Nanobody variants against an NfeD-like C-terminal domain

The surface this nanobody covers is a set of strands on an NfeD-like C-terminal domain-containing protein, together with neighbouring loops and two helical segments. It mixes hydrophobic side chains, acidic residues and exposed backbone. All structures and outcomes here are computed, so however believable an effect on binding looks, it has not been measured.

Target sequence: MAPDEAVVGCTGKLVIATRGAEGPGEVLVRVRGGSETFLAWSDEPMERGSTVLVIESRGTRQVVVMAWSDPSLDDERTDGSGDTGDAR

Starting nanobody: QWQLVESGGGLVQAGGSLRLSCTASGFSISPFIMGWYRQTAGNEREWVAFISVKGGANYADSVEGRFTISRDNAKNTVYLQMNSLKPEDTAVYYCAAIDTRRRKFTPPIYWGQGTPVTVSS

Folding the sequences together gives this model.
């Protein structure tokens, strides 16, 4: 089975908590114009309802996720870049 | 010093097309998830599109079918082809590089300065 590269870079919400190395949770991902559920692994345990970024597809509907702070929720945003995003 | 520089923005009539470019200097984009966000005055920044390291693309619902993200790692550049533009696409468009190599932490995001796009009706 080819890895599902279209899911990498999508964000989602955990519908079942992850347990780090002890077990996966489940993530609901907005992808391909719809919503799809994947088994989700993460390095740190993460609670149900957490916002996550898909960083890797392992095939067989399994993904690796990490914590995601969605910049869309920040009404004034600068980061460690060489640009603040509002320079004129 | 590293930098992301967007270009290709401008004024265009509704139904028209623009192609945005974002070129990195000082680092390689090849290991990064690359993306585009946009922001209208007085509003939150809105996600538009991401492209994976291997070229898989995904889009916000509002632009799917009209916008296409692509990357050319040899030119250190990511593109956003915007077709069938609507007045509601008017925004400043920002390029983002998302460094997912350190998986124990929220990924750092590196931003460009933005390129303005105006779509007139």
């Amino acid at each position: 089975m080819a890895p599902d590269e279209a899911v990498v870079g999508c964000t989602g919400k955990l519908v079942i908590a992850t347990r780090g190395a002890e077990g996966p949770g489940e993530v609901l991902v907005r992808v391909r114009g719809g919503s799809e559920t994947f088994l989700a692994w993460s390095d740190e345990p993460m609670e149900r309802g957490s916002t996550v970024l898909v960083i890797e597809s392992r095939g067989t509907r399994q993904v690796v996720v990490m914590a995601w702070s969605d910049p869309s929720l920040d009404d004034e945003r600068t980061d460690g870049s060489g640009d603040t995003g509002d320079a004129r | 010093q590293w930098q992301l520089v967007e270009s290709g923005g401008g004024l265009v009539q509704a139904g028209g097309s623009l192609r945005l470019s974002c070129t990195a200097s000082g680092f390689s984009i090849s290991p990064f998830i690359m993306g585009w966000y946009r922001q209208t005055a007085g509003n939150e920044r809105e996600w538009v599109a991401f492209i994976s390291v291997k070229g898989g693309a995904n889009y916000a619902d509002s632009v799917e079918g009209r916008f296409t993200i692509s990357r050319d790692n040899a030119k250190n550049t990511v593109y956003l082809q915007m077709n069938s533009l609507k007045p509601e696409d008017t925004a400043v468009y920002y390029c983002a590089a998302i460094d997912t190599r350190r998986r124990k932490f929220t990924p750092p995001i590196y931003w460009g300065q933005g390129t303005p796009v105006t779509v007139s009706s």

Numbering runs sequentially along each chain, without an antibody scheme. The binder's CDR2 lies against the target stretch from Glu5 to Cys10, its CDR3 covers target Ile55, Glu56, Met66 and Trp68, and its framework meets target Pro71 and Ser72. Each round makes one or more swaps in the template, meaning the best design so far, and is compared with it.

Round 1 is G56A in CDR2, where the glycine only grazes target Glu5, Ala6 and Val8. The variant comes out behind in the prediction. It has no reliable placement on the target, so its contacts cannot be read, and the glycine's faint ones do not explain the result.

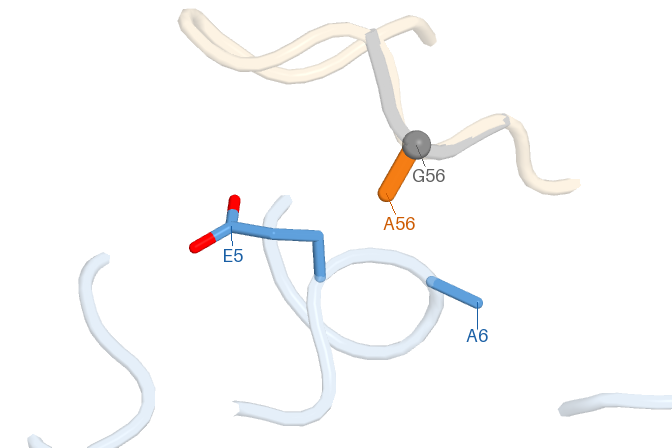
G56A overlaid on the template's pose near target Glu5 and Ala6, with the old side chain gray, the new one orange and target residues blue. Throughout, dashed lines are the polar contacts of just the one model drawn; a bond that most other predictions lack is treated as absent in the text.

Round 2 tries T100I in CDR3, replacing a threonine that rests against target Ile55 and Met66. The prediction puts it behind the template, with no dependable pose. Isoleucine looks a natural match for those greasy neighbours, but the site may lack room for it, or the threonine hydroxyl may help shape the loop.

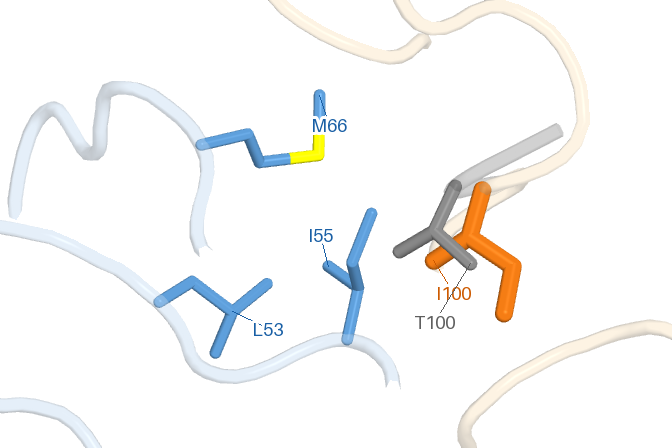
T100I overlaid on the template's pose, with target Leu53, Ile55 and Met66.

In round 3 the swap is N58F. This CDR2 asparagine hydrogen-bonds to the backbone of target Ala6 and Val8 and lies against Cys10. Phenylalanine comes out behind, and the complex is left uncertain. A phenyl ring cannot make those hydrogen bonds, which is the likely cost.

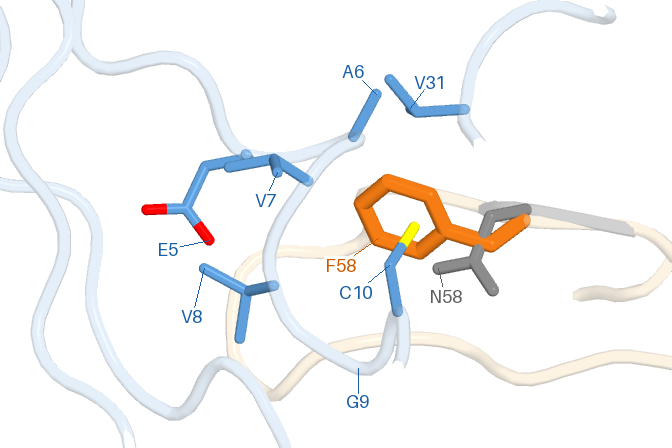
N58F on the template's pose, beside target Glu5 through Cys10 and Val31.

Round 4, T106A, trims a CDR3 threonine that brushes target Met66, Ala67 and Ser69. It falls behind in the prediction and yields no trustworthy pose. With so little direct contact to lose, the threonine may matter through the local shape of the loop.

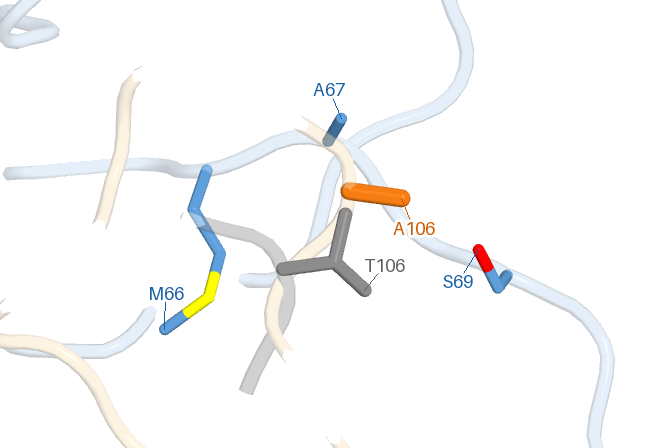
T106A with target Met66, Ala67 and Ser69.

Round 5 makes I109K, at a CDR3 isoleucine that sits against target Trp68 and Pro71. The template stays ahead, and the variant's position is unresolved. Those two rings offer a largely nonpolar surface, where a lysine would probably lose water around its charge and get little in return.

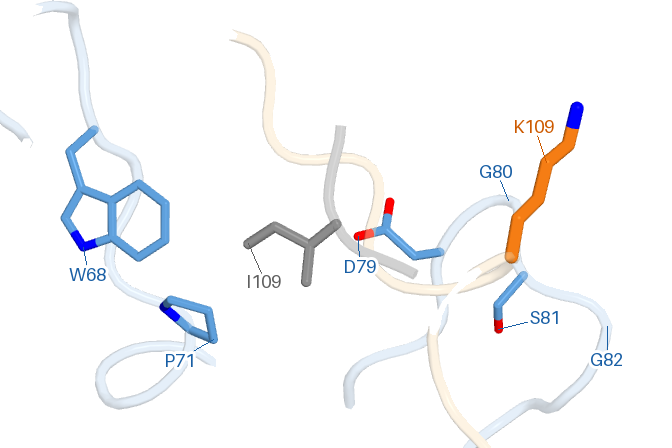
I109K placed on the template's pose, with target residues including Trp68, Pro71 and Asp79.

K104Y is round 6. The CDR3 lysine makes only passing contact with target Glu44. Tyrosine comes out behind in the prediction, without a reliable pose. One reading is that a positive charge helps near this acidic target loop even when it forms no steady salt bridge.

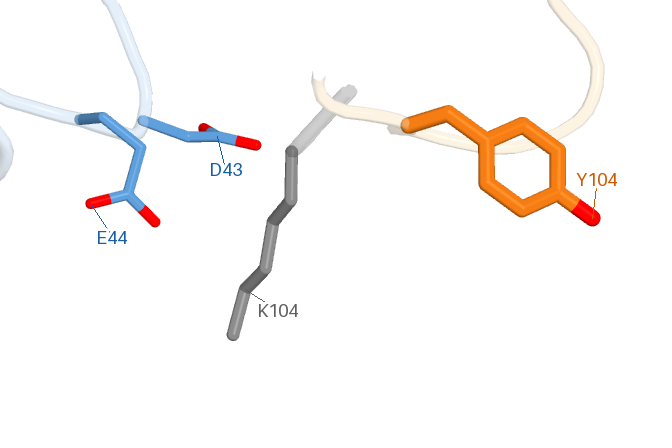
K104Y on the template's pose, next to target Asp43 and Glu44.

Round 7 returns to binder Thr106 with T106F, putting a ring where the threonine skims target Met66, Ala67 and Ser69. This lands behind the template and cannot be placed with confidence. Since alanine also trails, threonine's particular size, branching or hydroxyl may be what suits the spot.

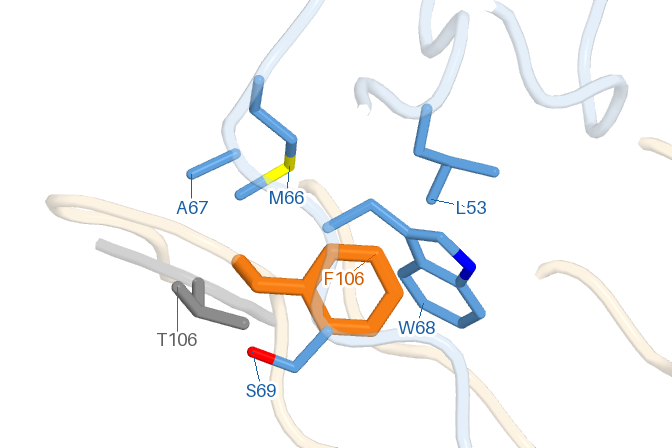
T106F overlaid on the template's pose, with target Leu53 and Met66 through Ser69.

Round 8 combines K54G+I109V. Binder Lys54, in CDR2, leans on target Glu5, while binder Ile109 covers target Trp68 and Pro71. In the prediction the pair comes out behind, with no settled pose. Both swaps remove contacting atoms and one also removes a charge, so either or both could be responsible.

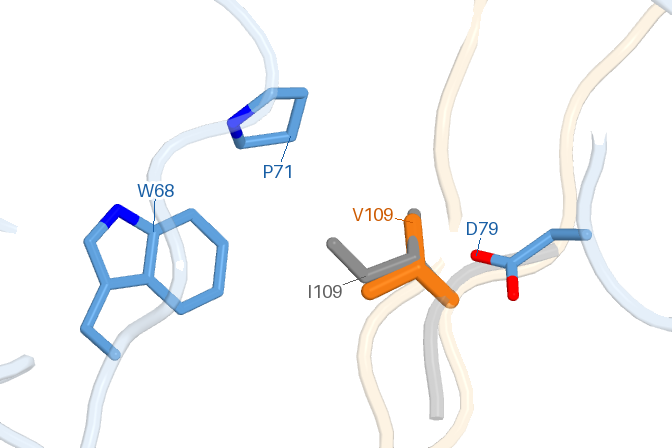
The I109V swap on the template's pose, with target Trp68, Pro71 and Asp79.

Round 9 is V53P, at a CDR2 valine that has no lasting contact with the target. It comes out ahead in the prediction and becomes the template. The proline makes no steady contact either, although over in CDR3, binder Thr106 now settles against target Ala67. Proline restricts the backbone and may hold CDR2 in a useful shape, but the contacts alone do not explain the gain.

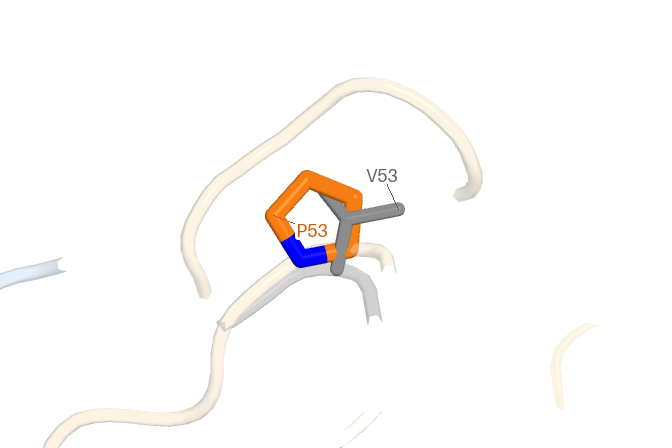
V53P, with no target residue near enough to be drawn.

Round 10 tests K54N+P107Y on the Pro53 template. The lysine lies against target Glu5, and the CDR3 proline against target Met66 and Trp68. The prediction leaves this variant far behind, with no credible pose. Tyrosine may crowd a snug site and loosen the loop, while asparagine gives up a charge beside an acid. The two effects cannot be separated here.

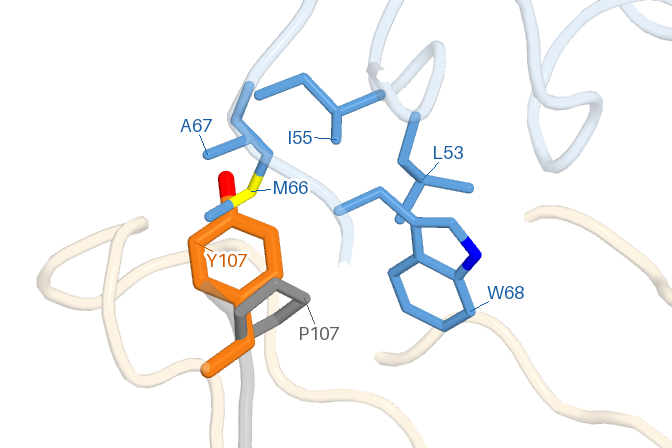
The P107Y swap on the template's pose, with target Leu53, Ile55, Met66, Ala67 and Trp68.

Round 11 is G56A+F105K. Binder Gly56 lightly touches target Glu5 and Ala6, and binder Phe105, in CDR3, just reaches target Met66. Together the swaps come out ahead in the prediction, and both are carried forward. Ala56 grazes target Glu5, Ala6 and Val8, and Lys105 grazes target Glu44 and Met66. Binder Lys54 gains a salt bridge to target Glu5, while hydrogen bonds are lost from binder Ser52 to that glutamate and from binder Asn58 to the backbone of target Val8.

Replacing an underused aromatic ring near an acidic loop is a plausible benefit. G56A alone trailed in round 1, but that was without Pro53, so neither swap can be given the credit.

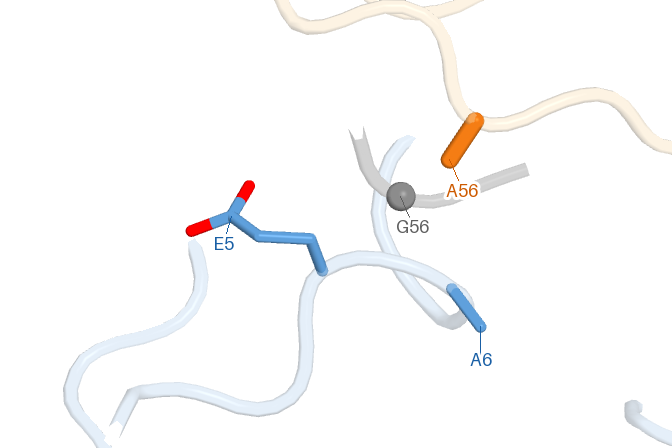
The G56A swap with target Glu5 and Ala6.

Round 12 makes F50M in CDR2, where the phenylalanine now rests on target Trp68. Methionine comes out behind. It reaches the same tryptophan, so the difference is not a lost partner. Perhaps a flat, rigid ring fits against the indole better than a flexible chain does.

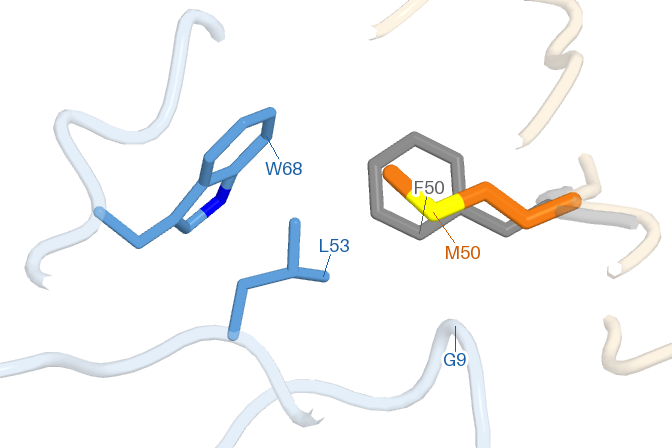
F50M with target Gly9, Leu53 and Trp68.

N58Y follows in round 13. In this template the asparagine hydrogen-bonds to the backbone of target Gly9 and touches Cys10. The variant ends up far behind in the prediction, its placement uncertain. As with phenylalanine, a bulky ring probably cannot stand in for a small amide held against the target backbone, even with a hydroxyl at its tip.

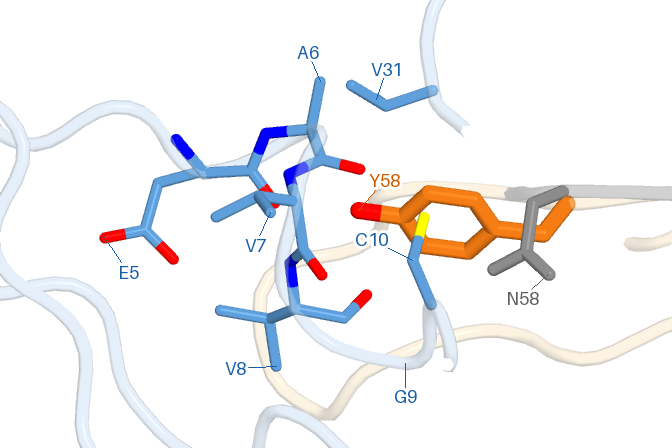
N58Y overlaid on the template's pose, beside target Glu5 through Cys10 and Val31.

Round 14 changes adjacent CDR3 residues with T106P+P107K. The threonine sits on target Ala67, and the proline on target Met66 and Trp68. This pair comes out far behind and gives no dependable complex. Moving the proline back one position could reshape the loop, and lysine brings charge to a hydrophobic patch, though neither swap is tested alone.

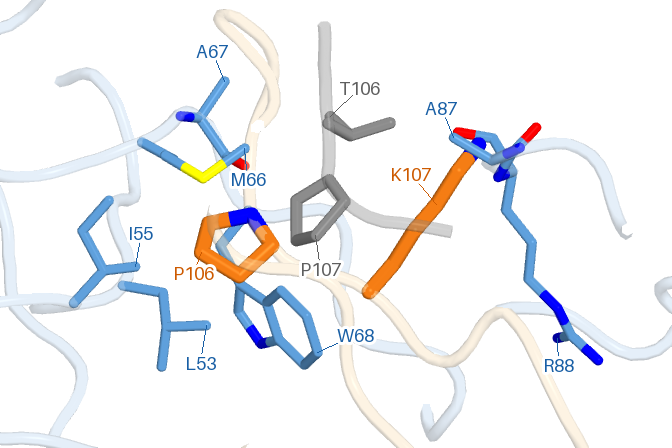
T106P+P107K on the template's pose, with target residues including Met66, Ala67 and Trp68.

Round 15 is R103M. This CDR3 arginine lies against target Asp43 and Ile55 and forms salt bridges with target Asp43 and Glu56, although the like charge of target Arg58 is close by. The prediction puts methionine far behind, with no reliable pose. It keeps a long nonpolar chain but no charge, which suggests that the salt bridges outweigh any repulsion.

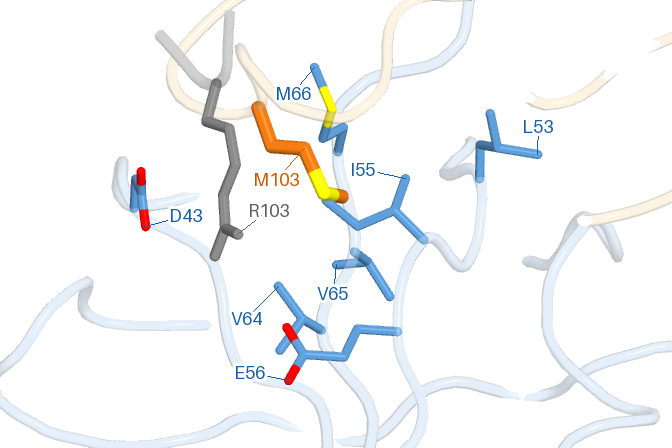
R103M placed on the template's pose, with target residues including Asp43, Ile55 and Glu56.

Round 16, R103H+I109W, replaces the same arginine, which bridges target Asp43 and Glu56, along with the isoleucine on target Trp68 and Pro71. It finishes far behind the template, and its contacts cannot be trusted. Histidine is shorter and mostly neutral, so it probably cannot span the acids, while tryptophan may overfill the isoleucine's space. Either could account for the drop.

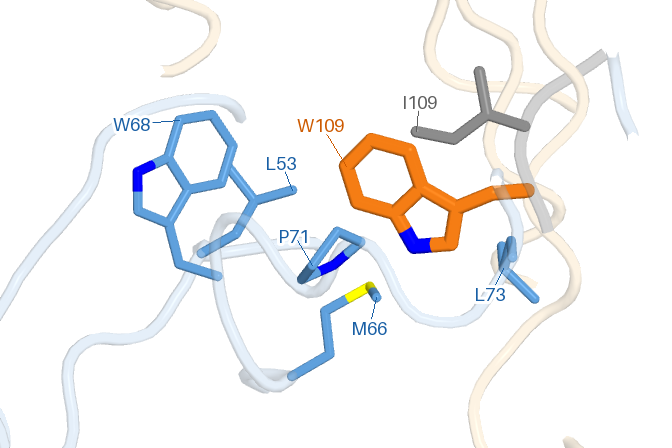
The I109W swap with target Leu53, Met66, Trp68, Pro71 and Leu73.

In round 17, K54R exchanges one basic residue for another where the lysine both lies along target Glu5 and forms a salt bridge with it. Arginine comes out far behind in the prediction. The salt bridge survives, but the packing against that glutamate is gone and the binder shifts on the target. Charge alone seems insufficient, and lysine's reach and slimmer tip may fit better.

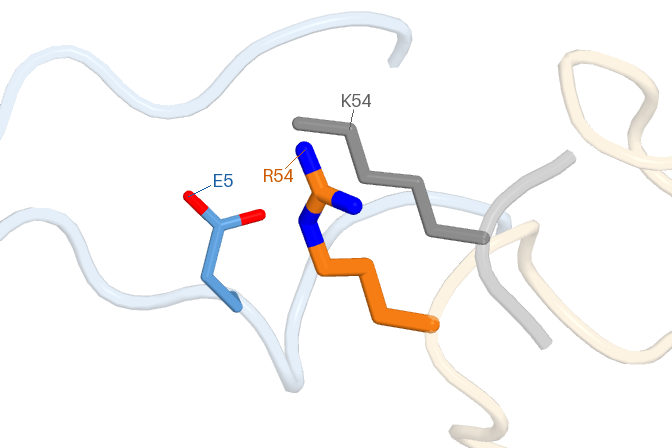
K54R with target Glu5.

Round 18 puts two aromatics into CDR3 with K104F+T106W. The lysine brushes target Glu44, and the threonine rests on target Ala67. The result is far behind the template, with no convincing pose. It echoes the single aromatic swaps at these positions, so lost charge and added bulk may both contribute.

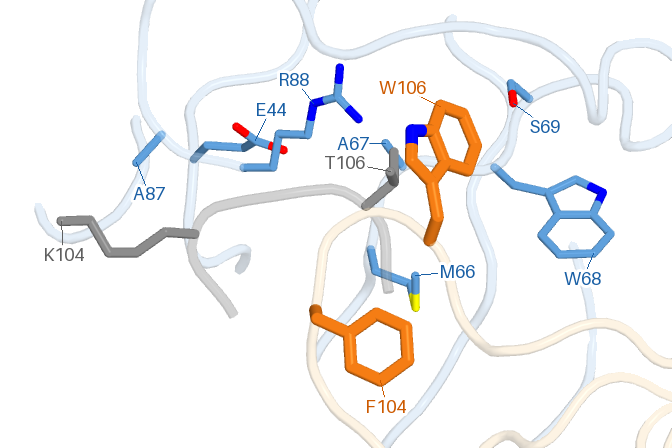
K104F+T106W with target residues including Glu44 and Met66 through Ser69.

Round 19 is K105G, removing a CDR3 side chain that only skims target Glu44 and Met66. Glycine comes out ahead in the prediction and is kept. Its backbone now hydrogen-bonds to target Glu44. Neither phenylalanine nor lysine made much contact here, and glycine's flexibility probably lets the main chain turn toward the acid.

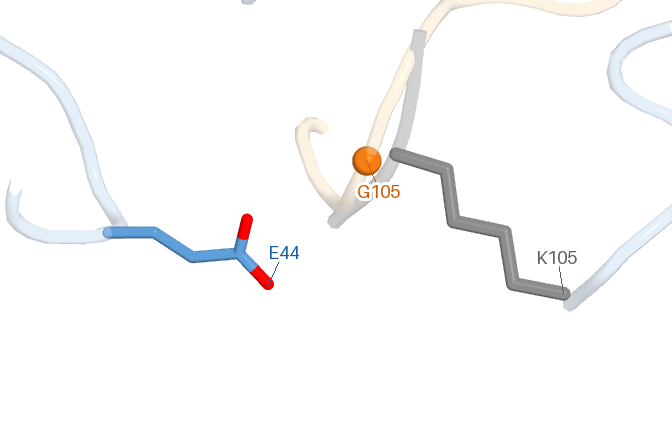
K105G with target Glu44.

The best design overall carries V53P+G56A+F105G, with position 105 reaching glycine by way of lysine. It comes out far ahead of the start in the prediction, and its modelled interface is moderately confident.

Final nanobody: QWQLVESGGGLVQAGGSLRLSCTASGFSISPFIMGWYRQTAGNEREWVAFISPKGAANYADSVEGRFTISRDNAKNTVYLQMNSLKPEDTAVYYCAAIDTRRRKGTPPIYWGQGTPVTVSS

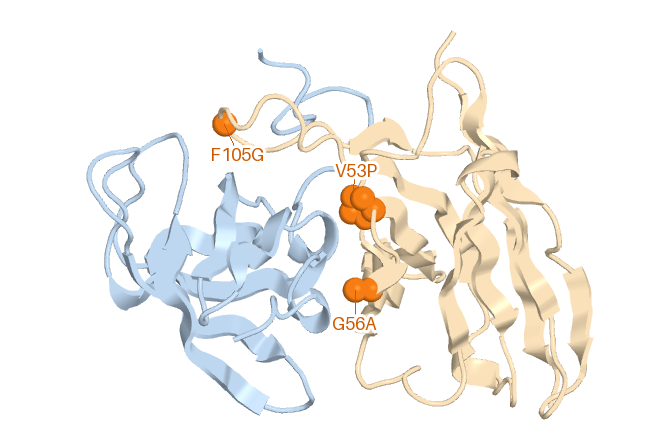
The whole final complex, with the target pale blue, the binder pale orange and the side chains that differ from the start as orange spheres.

On this target, the predictions favor close-fitting nonpolar cover for Met66, Trp68 and Pro71. Binder Phe50, Ile98, Pro107 and Ile109 gather around the tryptophan, and Pro107 also covers the methionine. Binder Tyr37 and Trp111 join Ile109 on the target proline, while binder Arg45 and Trp47 make backbone hydrogen bonds to target Ser72. Nearby, threonine is preferred at binder positions 100 and 106, against target Ile55 and Ala67 respectively.

Around that core they favor specific polar partners. Binder Lys54 pairs with target Glu5, binder Arg103 with target Glu56, and binder Asn58 with the backbone of target Gly9, while binder Lys104 lies against target Glu44. Binder Asp61 also forms a salt bridge with target Arg30, though no round tests it. Backbone shape appears to count as well, with proline favored at binder position 53 and glycine at 105. Binder Ala56 ends up against target Glu5, but has no demonstrated benefit of its own.

The predictions argue against aromatic rings at binder positions 58, 104 and 106, against a charge at 109, and against losing the charge at 103. Both variants that replace Pro107 fall far behind, though each has a second swap. Even mild-looking changes such as F50M and K54R come out behind, so this surface appears to want a particular side-chain shape as well as suitable chemistry.